# Mutating a minibinder against a Frischella DUF306 protein

The target was a DUF306 domain-containing protein from Frischella.

Target sequence: MRSKCMKNVFYLLMILTGTILLSGCDDKDKTDIMKEELQHHRFLLVKANGENVAPEKQAFIEFSEKLTFNGKMCNTFFGEASLNKDTITSKNLSSTQKYCSDDQQLNKLDGIVSDLFTNGAKVKIKHDYDTTYLELSNKSNELHFEVKDLM

Starting binder sequence: DDSYENFNPAIEFYDEDDGEEYALFLSFRYDKKKDEPEIKSVWLMDEGDDYEFSKASIENVKIKKVTEDYVELSYKDGDKTYDFKSKLKKYKQ

Computed backbone of the complex, before any changes:
Amino acid sequence: MRSKCMKNVFYLLMILTGTILLSGCDDKDKTDIMKEELQHHRFLLVKANGENVAPEKQAFIEFSEKLTFNGKMCNTFFGEASLNKDTITSKNLSSTQKYCSDDQQLNKLDGIVSDLFTNGAKVKIKHDYDTTYLELSNKSNELHFEVKDLM
Amino acid sequence: DDSYENFNPAIEFYDEDDGEEYALFLSFRYDKKKDEPEIKSVWLMDEGDDYEFSKASIENVKIKKVTEDYVELSYKDGDKTYDFKSKLKKYKQ
């Protein structure tokens, strides 16, 4: 079933869908589903603006209950997110102020995280076999993560 | 909006007793007319413990001075007291 919030409810062959549908035919349900997908997970960054990010860099973002988030690119950061449907933003992103002289990609990633959270980003979650992927994107930047919860 | 400003400085520091680096994340609101800071939250991250992130007591932080450019504060961690001076960002694009 390919659930879309606004489906016809005729009992047609396409119908099995959306059943139930919990889904979320309203904005609050979609927000709640997205919150559950984010919270209590650590997401390892694997690609930024089309460039691979080496896993040994351990660049990550983690979400807690009530969507506080923390992570590290070059600098360590924290914030409290607001989520409206699939758009995430933060008004209180805070970050340490060091410079990674040996890794310019990490320095750039600090700015990308700041842009996504301060200007707002679309959240996409994809489950593919045994892996969960997270995408955060807006007009300017796009980050791709995969879940790394086991530690 | 003229009378209040919100700030979110972060301060890295080193604890000699456990050999680990920490980051203190402070959120506070400043009333310019009354010259009064109000701490909204304090969070501590332990980089040496897999970036463990926890809420700290607001009462362990005292803001001593707020200017356009920096904040001076103390942070009490048990029987230790740290004194910090942290740049307040004027970063606007």
């Amino acid at each position: 079933m390919r659930s879309k919030c606004m489906k016809n409810v005729f009992y047609l062959l396409m119908i099995l869908t959306g059943t139930i549908l919990l889904s979320g035919c309203d904005d609050k349900d979609k927000t709640d589903i997205m919150k559950e997908e984010l919270q209590h997970h650590r997401f390892l960054l694997v690609k930024a603006n089309g460039e691979n990010v080496a896993p040994e860099k351990q660049a990550f973002i983690e979400f807690s209950e009530k969507l506080t988030f923390n992570g590290k690119m070059c600098n360590t950061f924290f914030g409290e997110a607001s989520l409206n449907k699939d758009t995430i933003t933060s008004k209180n992103l805070s970050s340490t102020q060091k410079y990674c002289s040996d890794d310019q990609q990490l320095n750039k990633l600090d700015g990308i995280v700041s842009d996504l959270f301060t200007n707002g980003a679309k959240v996409k979650i994809k489950h593919d076999y045994d892996t969960t992927y997270l995408e955060l994107s807006n007009k300017s930047n796009e980050l791709h993560f995969e879940v790394k919860d086991l530690m | 909006d003229d009378s209040y400003e919100n700030f979110n400085p972060a301060i890295e520091f080193y604890d000699e007793d456990d050999g680990e680096e920490y980051a203190l994340f402070l959120s506070f609101r400043y009333d310019k007319k009354k010259d009064e800071p109000e701490i909204k939250s304090v969070w501590l991250m332990d980089e040496g413990d897999d970036y463990e992130f926890s809420k700290a007591s607001i009462e362990n932080v005292k803001i001593k001075k707020v200017t356009e450019d920096y904040v001076e504060l103390s942070y009490k961690d048990g029987d230790k007291t740290y004194d910090f001076k942290s740049k307040l960002k004027k970063y606007k694009q």

All structures and binding changes were predicted computationally, not measured in the lab.

## D50->F

The binder's loop residue D50 made a salt bridge and a backbone hydrogen bond with target R42. With D50->F, predicted binding weakened, and the starting design was retained. F50 found no steady partner, suggesting that a small polar residue suited this spot beside an arginine better than a hydrophobic ring.

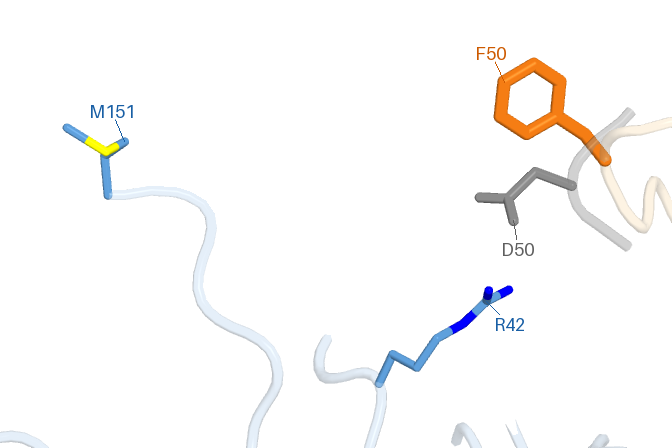
D50->F is shown with target R42 and M151, with the old side chain gray, the new one orange and target residues blue. These views use one predicted model apiece and draw its polar contacts as dashes; a bond that most other predictions lack is treated as absent in the text.

## F53->K

F53, on the binder's fifth strand, rested against target N70 and F78. The F53->K variant was predicted to perform worse than the starting design and was dropped. K53 hydrogen-bonded to target N70 but left F78, and several other contacts rearranged, costing binder D50 its salt bridge. The new polar contact probably could not repay the lost nonpolar packing.

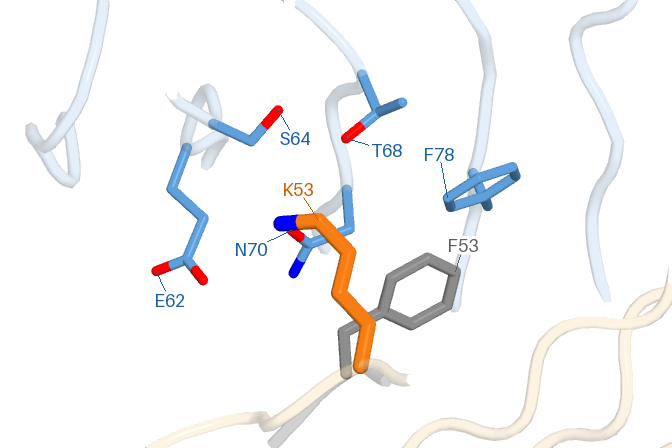
F53->K is shown with target residues including N70 and F78.

## E12->Y, F25->W, E47->H and Y51->N

Binder E12 touched target T96 and paired with K98, while binder F25 lay against target T76, F77, F78 and S94. Binder E47 hydrogen-bonded to target T76, and binder Y51 met target F60 and K72. Together, the four mutations were expected to weaken the complex greatly, and none was kept. The variant could not be placed reliably on the target, and no single mutation could be blamed.

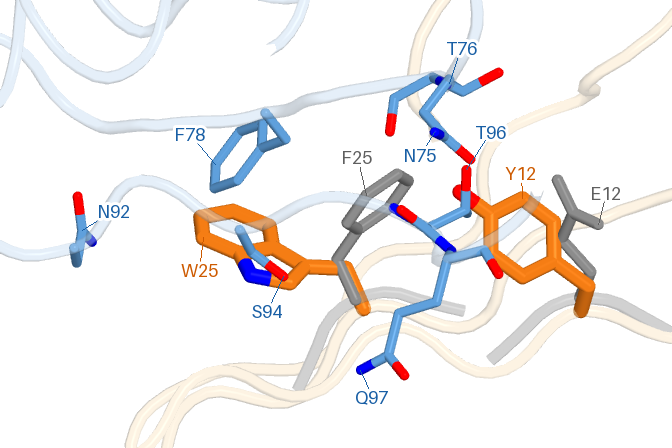
F25->W and E12->Y are laid onto the earlier design's pose, near target T76, F78, S94 and T96.

## F25->Q

This variant changed only F25, the third-strand residue spanning target T76, F77, F78 and S94. The F25->Q mutation severely compromised predicted affinity and was rejected. No dependable binding arrangement emerged. A flexible, polar amide was probably a poor substitute for a broad ring on this partly aromatic patch.

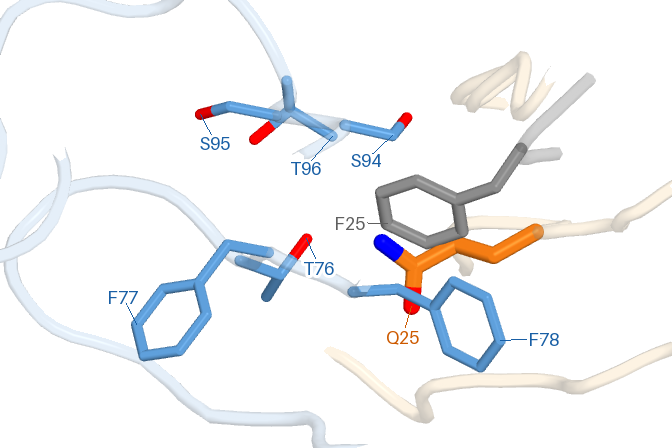
F25->Q is shown with target residues including T76, F77, F78 and S94.

## K55->E

K55, on the binder's fifth strand, had no lasting contact with the target. With K55->E, predicted binding improved greatly, giving a new best design so far. E55 also lacked a steady partner, but the binder shifted: its Y91 met target N92, and its N8 traded packing against that residue for a hydrogen bond to its backbone. The charge reversal may have acted through longer-range electrostatics, since no direct contact at this position explained the gain.

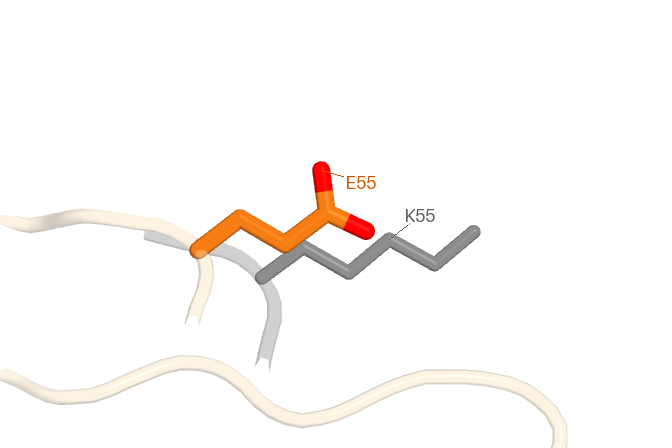
K55->E is shown with no target residue close enough to be drawn.

## W43->N

W43, on the binder's fourth strand, leaned on target F78. The W43->N variant was predicted to outperform the best design so far, and the mutation joined K55->E. N43 still touched F78. Binder M45 gained packing against target N70 and G71, and binder E12 gained a hydrogen bond to target T96, although binder D50 lost its salt bridge. The smaller side chain may have let neighboring residues settle closer.

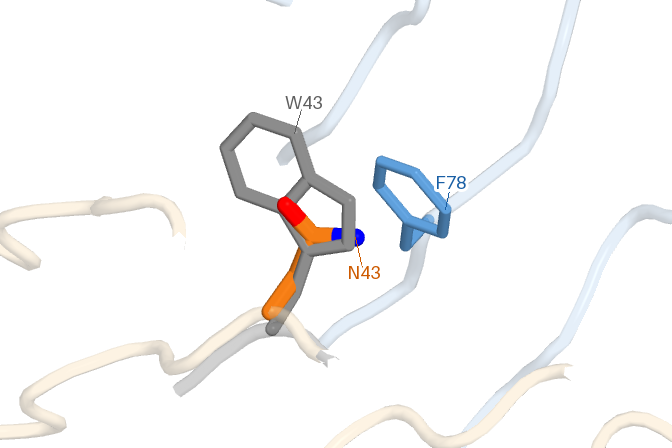
W43->N is shown with target F78.

## S27->K

S27, on the binder's third strand, had no regular partner on the target. S27->K was expected to leave the strength of the complex about unchanged and was not adopted. K27 did form a salt bridge with target E80, but the cost of desolvating the charges and restraining the lysine may have offset it.

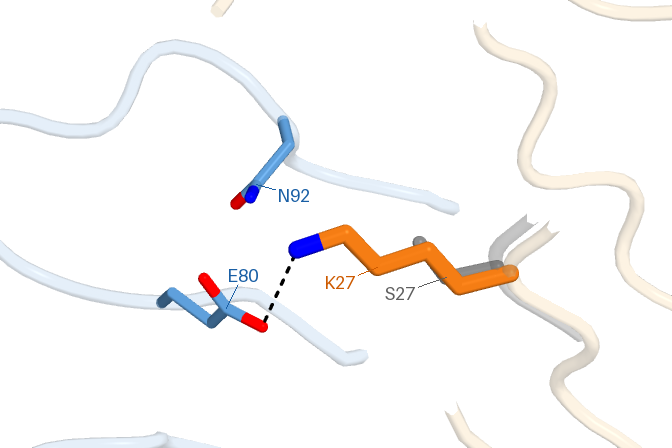
S27->K is shown with target E80 and N92.

## D50->N

By now, binder D50 held target R42 through a backbone hydrogen bond alone. The D50->N mutation spared predicted affinity, and the best design so far stood. N50 preserved the bond, suggesting that a similarly sized polar residue could serve here without a negative charge.

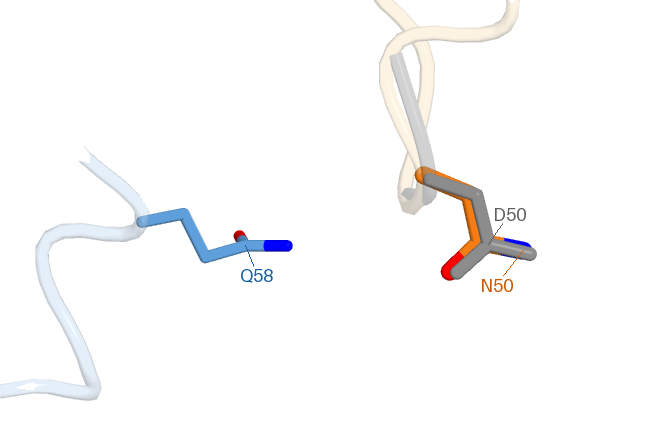
D50->N is shown with target Q58.

## N8->F, A10->P, D50->N and F53->Y

Binder N8 hydrogen-bonded with target N92 and S94, and A10, on the binder's second strand, touched target S95 and T96. Binder D50 bonded to target R42, while binder F53 covered target N70 and F78. With all four mutations, modelled binding weakened sharply, and the set was discarded.

F8 lay against target N92 without the hydrogen bond, P10 lost target T96, and binder E12 lost its hydrogen bond to that threonine. N50 and Y53 kept the earlier contacts. Proline, which lacks a backbone amide hydrogen, may have disturbed the strand, but its effect was not isolated.

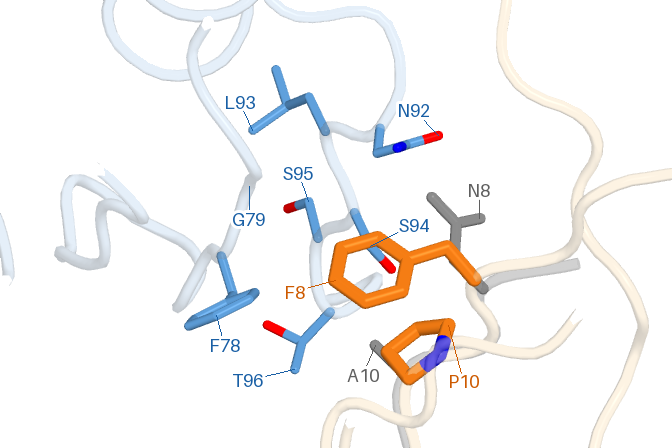
N8->F and A10->P are shown with target residues including N92, S94, S95 and T96.

## Y51->I

Y51, on the binder's fifth strand, reached target Q58, F60, K72 and T76 and made a backbone hydrogen bond to R42. The Y51->I variant was predicted to fare worse than the best design so far and was set aside. I51 retained only R42 and F60. Binder D49 and D50 lost their backbone hydrogen bonds to the target, and binder E55 lost a salt bridge it had by then formed with target K66. The long aromatic side chain probably both covered the surface and steadied the adjacent loop.

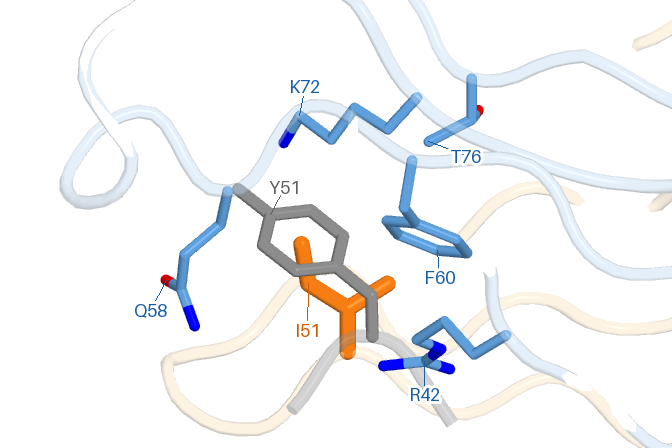
Y51->I is shown with target R42, Q58, F60, K72 and T76.

## A23->T

A23, on the binder's third strand, only grazed target T76 and T96. A23->T was expected to leave the complex about as stable as before and was not taken up. T23 hydrogen-bonded to T76 and pressed against T96, but binder E12 and E47 lost their hydrogen bonds to these threonines, and binder Y51 lost contact with T76. The new interactions apparently just replaced existing ones.

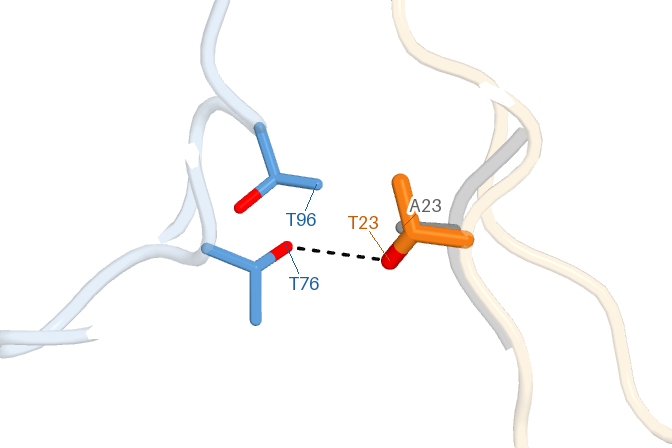
A23->T is shown with target T76 and T96.

## A10->V, F25->M, D50->M and F53->Y

Binder A10 sat against target S95 and T96, binder F25 and F53 shared the patch around target F78, and binder D50 bonded to target R42. These mutations heavily compromised computed affinity and were not kept. The binder shifted, bringing M50 onto target N70 and F78 and leaving Y53 without a steady partner. V10 kept the alanine's contacts, while M25 exchanged target S94 for S95. The changed alignment may have caused the loss, which could not be traced to one mutation.

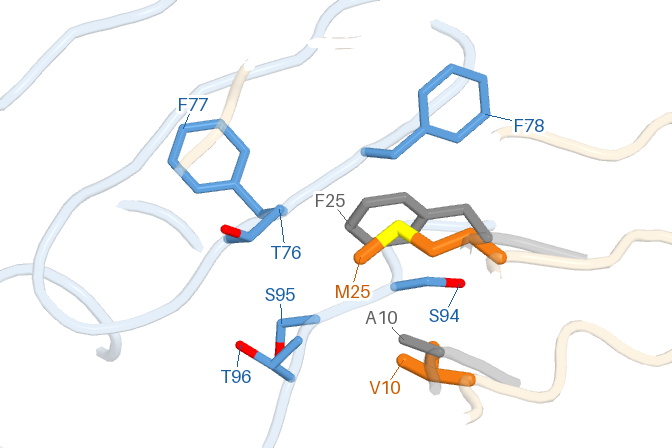
F25->M and A10->V are shown with target T76, F77, F78, S94, S95 and T96.

## D49->Q

The binder's loop residue D49 made a backbone hydrogen bond to target Q58. With D49->Q, predicted binding held steady, and D49 was retained. Q49 made the same bond, probably because a main-chain interaction depended little on the side chain.

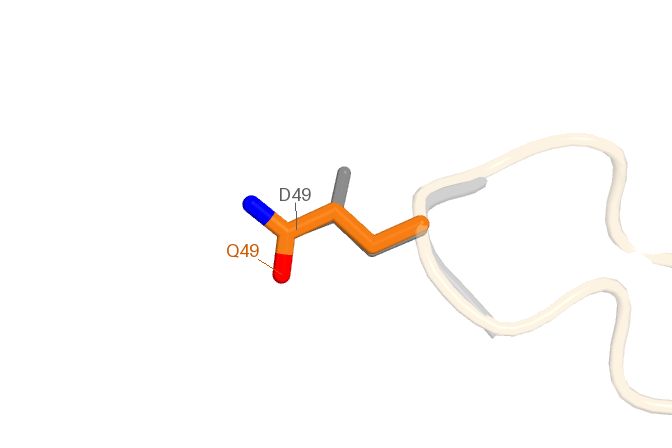
D49->Q is shown with no target residue near enough to be drawn.

## F53->V

Binder F53 still rested on target N70 and F78. The F53->V variant was predicted to perform on par with the best design so far, which stayed in place. V53 touched both residues, while contacts elsewhere were both gained and lost. Set beside the lysine result, this suggested that nonpolar packing mattered more here than an aromatic ring.

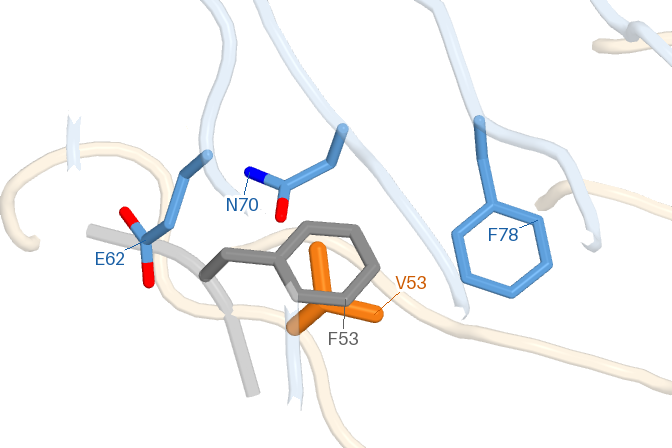
F53->V is shown with target E62, N70 and F78.

## D49->Y, Y51->E, E55->D and Y91->V

Binder D49 bonded to target Q58, and binder Y51 covered the patch around target F60 and K72. Binder E55 paired with target K66, and the binder's loop residue Y91 touched target K91 and N92. The four mutations were expected to weaken the complex substantially and were rejected.

In a shifted pose, Y49 lay against target R42 and F60. E51 merely brushed target E62 and L150, D55 lacked the salt bridge, and V91 scarcely reached target K91. Losing the ring at binder position 51 plausibly contributed, as with isoleucine, though the effects were not separated.

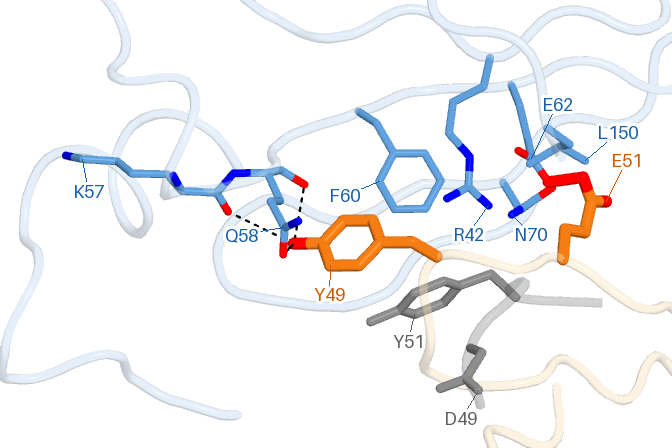
Y51->E and D49->Y are shown near target R42, Q58, F60 and E62, with the old binder laid onto the new pose.

## E20->H, A23->T, D50->N and E52->R

Binder E20 and E52, on the third and fifth strands, had no steady target contacts. Binder A23 skimmed target T76 and T96, and binder D50 bonded to target R42. Together, the mutations boosted predicted affinity, and all four were kept.

T23 hydrogen-bonded to target T76 and touched T96, while N50 added a hydrogen bond to target Q58. R52 only grazed target R42, and H20 found no partner. Binder E12 gained a salt bridge with target K98, although binder E12, E47 and D49 each lost a hydrogen bond. Because A23->T and D50->N had each been neutral alone, the gain presumably came from the other mutations or from the combination.

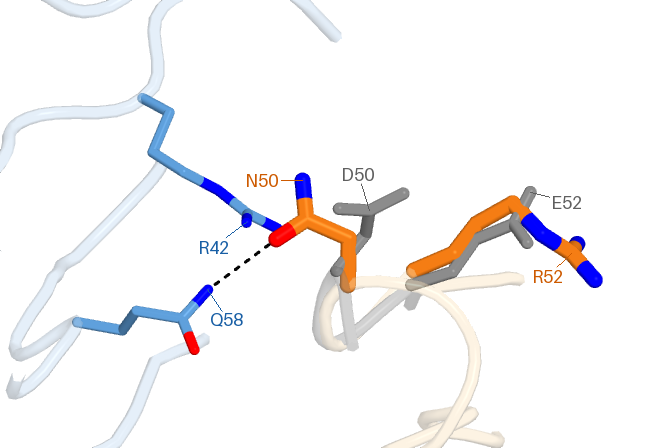
D50->N and E52->R are shown with target R42 and Q58.

## The final design and the target's preferences

The best design overall carried E20->H, A23->T, W43->N, D50->N, E52->R and K55->E. It was predicted to bind far better than the starting design, with a confidently modelled interface.

Final binder sequence: DDSYENFNPAIEFYDEDDGHEYTLFLSFRYDKKKDEPEIKSVNLMDEGDNYRFSEASIENVKIKKVTEDYVELSYKDGDKTYDFKSKLKKYKQ

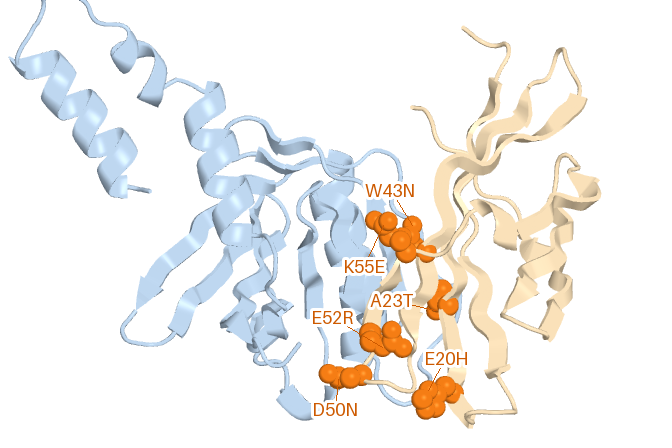
The final complex is shown with the target pale blue, the binder pale orange and side chains that differ from the start as orange spheres.

The predictions favored two aromatic anchors on the binder: F25 against target T76, F77, F78 and S94, and Y51 against target F60, K72 and T76. Beside target F78, they favored a nonpolar residue at binder position 53, either phenylalanine or valine, and asparagine over tryptophan at 43. They also favored a small polar residue at 50 and, strongly, glutamate over lysine at 55. Binder N8, A10, E12 and M45 supported the interface but were never mutated alone.

The predictions argued against glutamine at binder position 25, phenylalanine at 50, isoleucine at 51 and lysine at 53, and against replacing an interface aromatic along with several other contact residues. An added salt bridge or hydrogen bond, as at binder positions 27 and 23, brought no predicted gain by itself.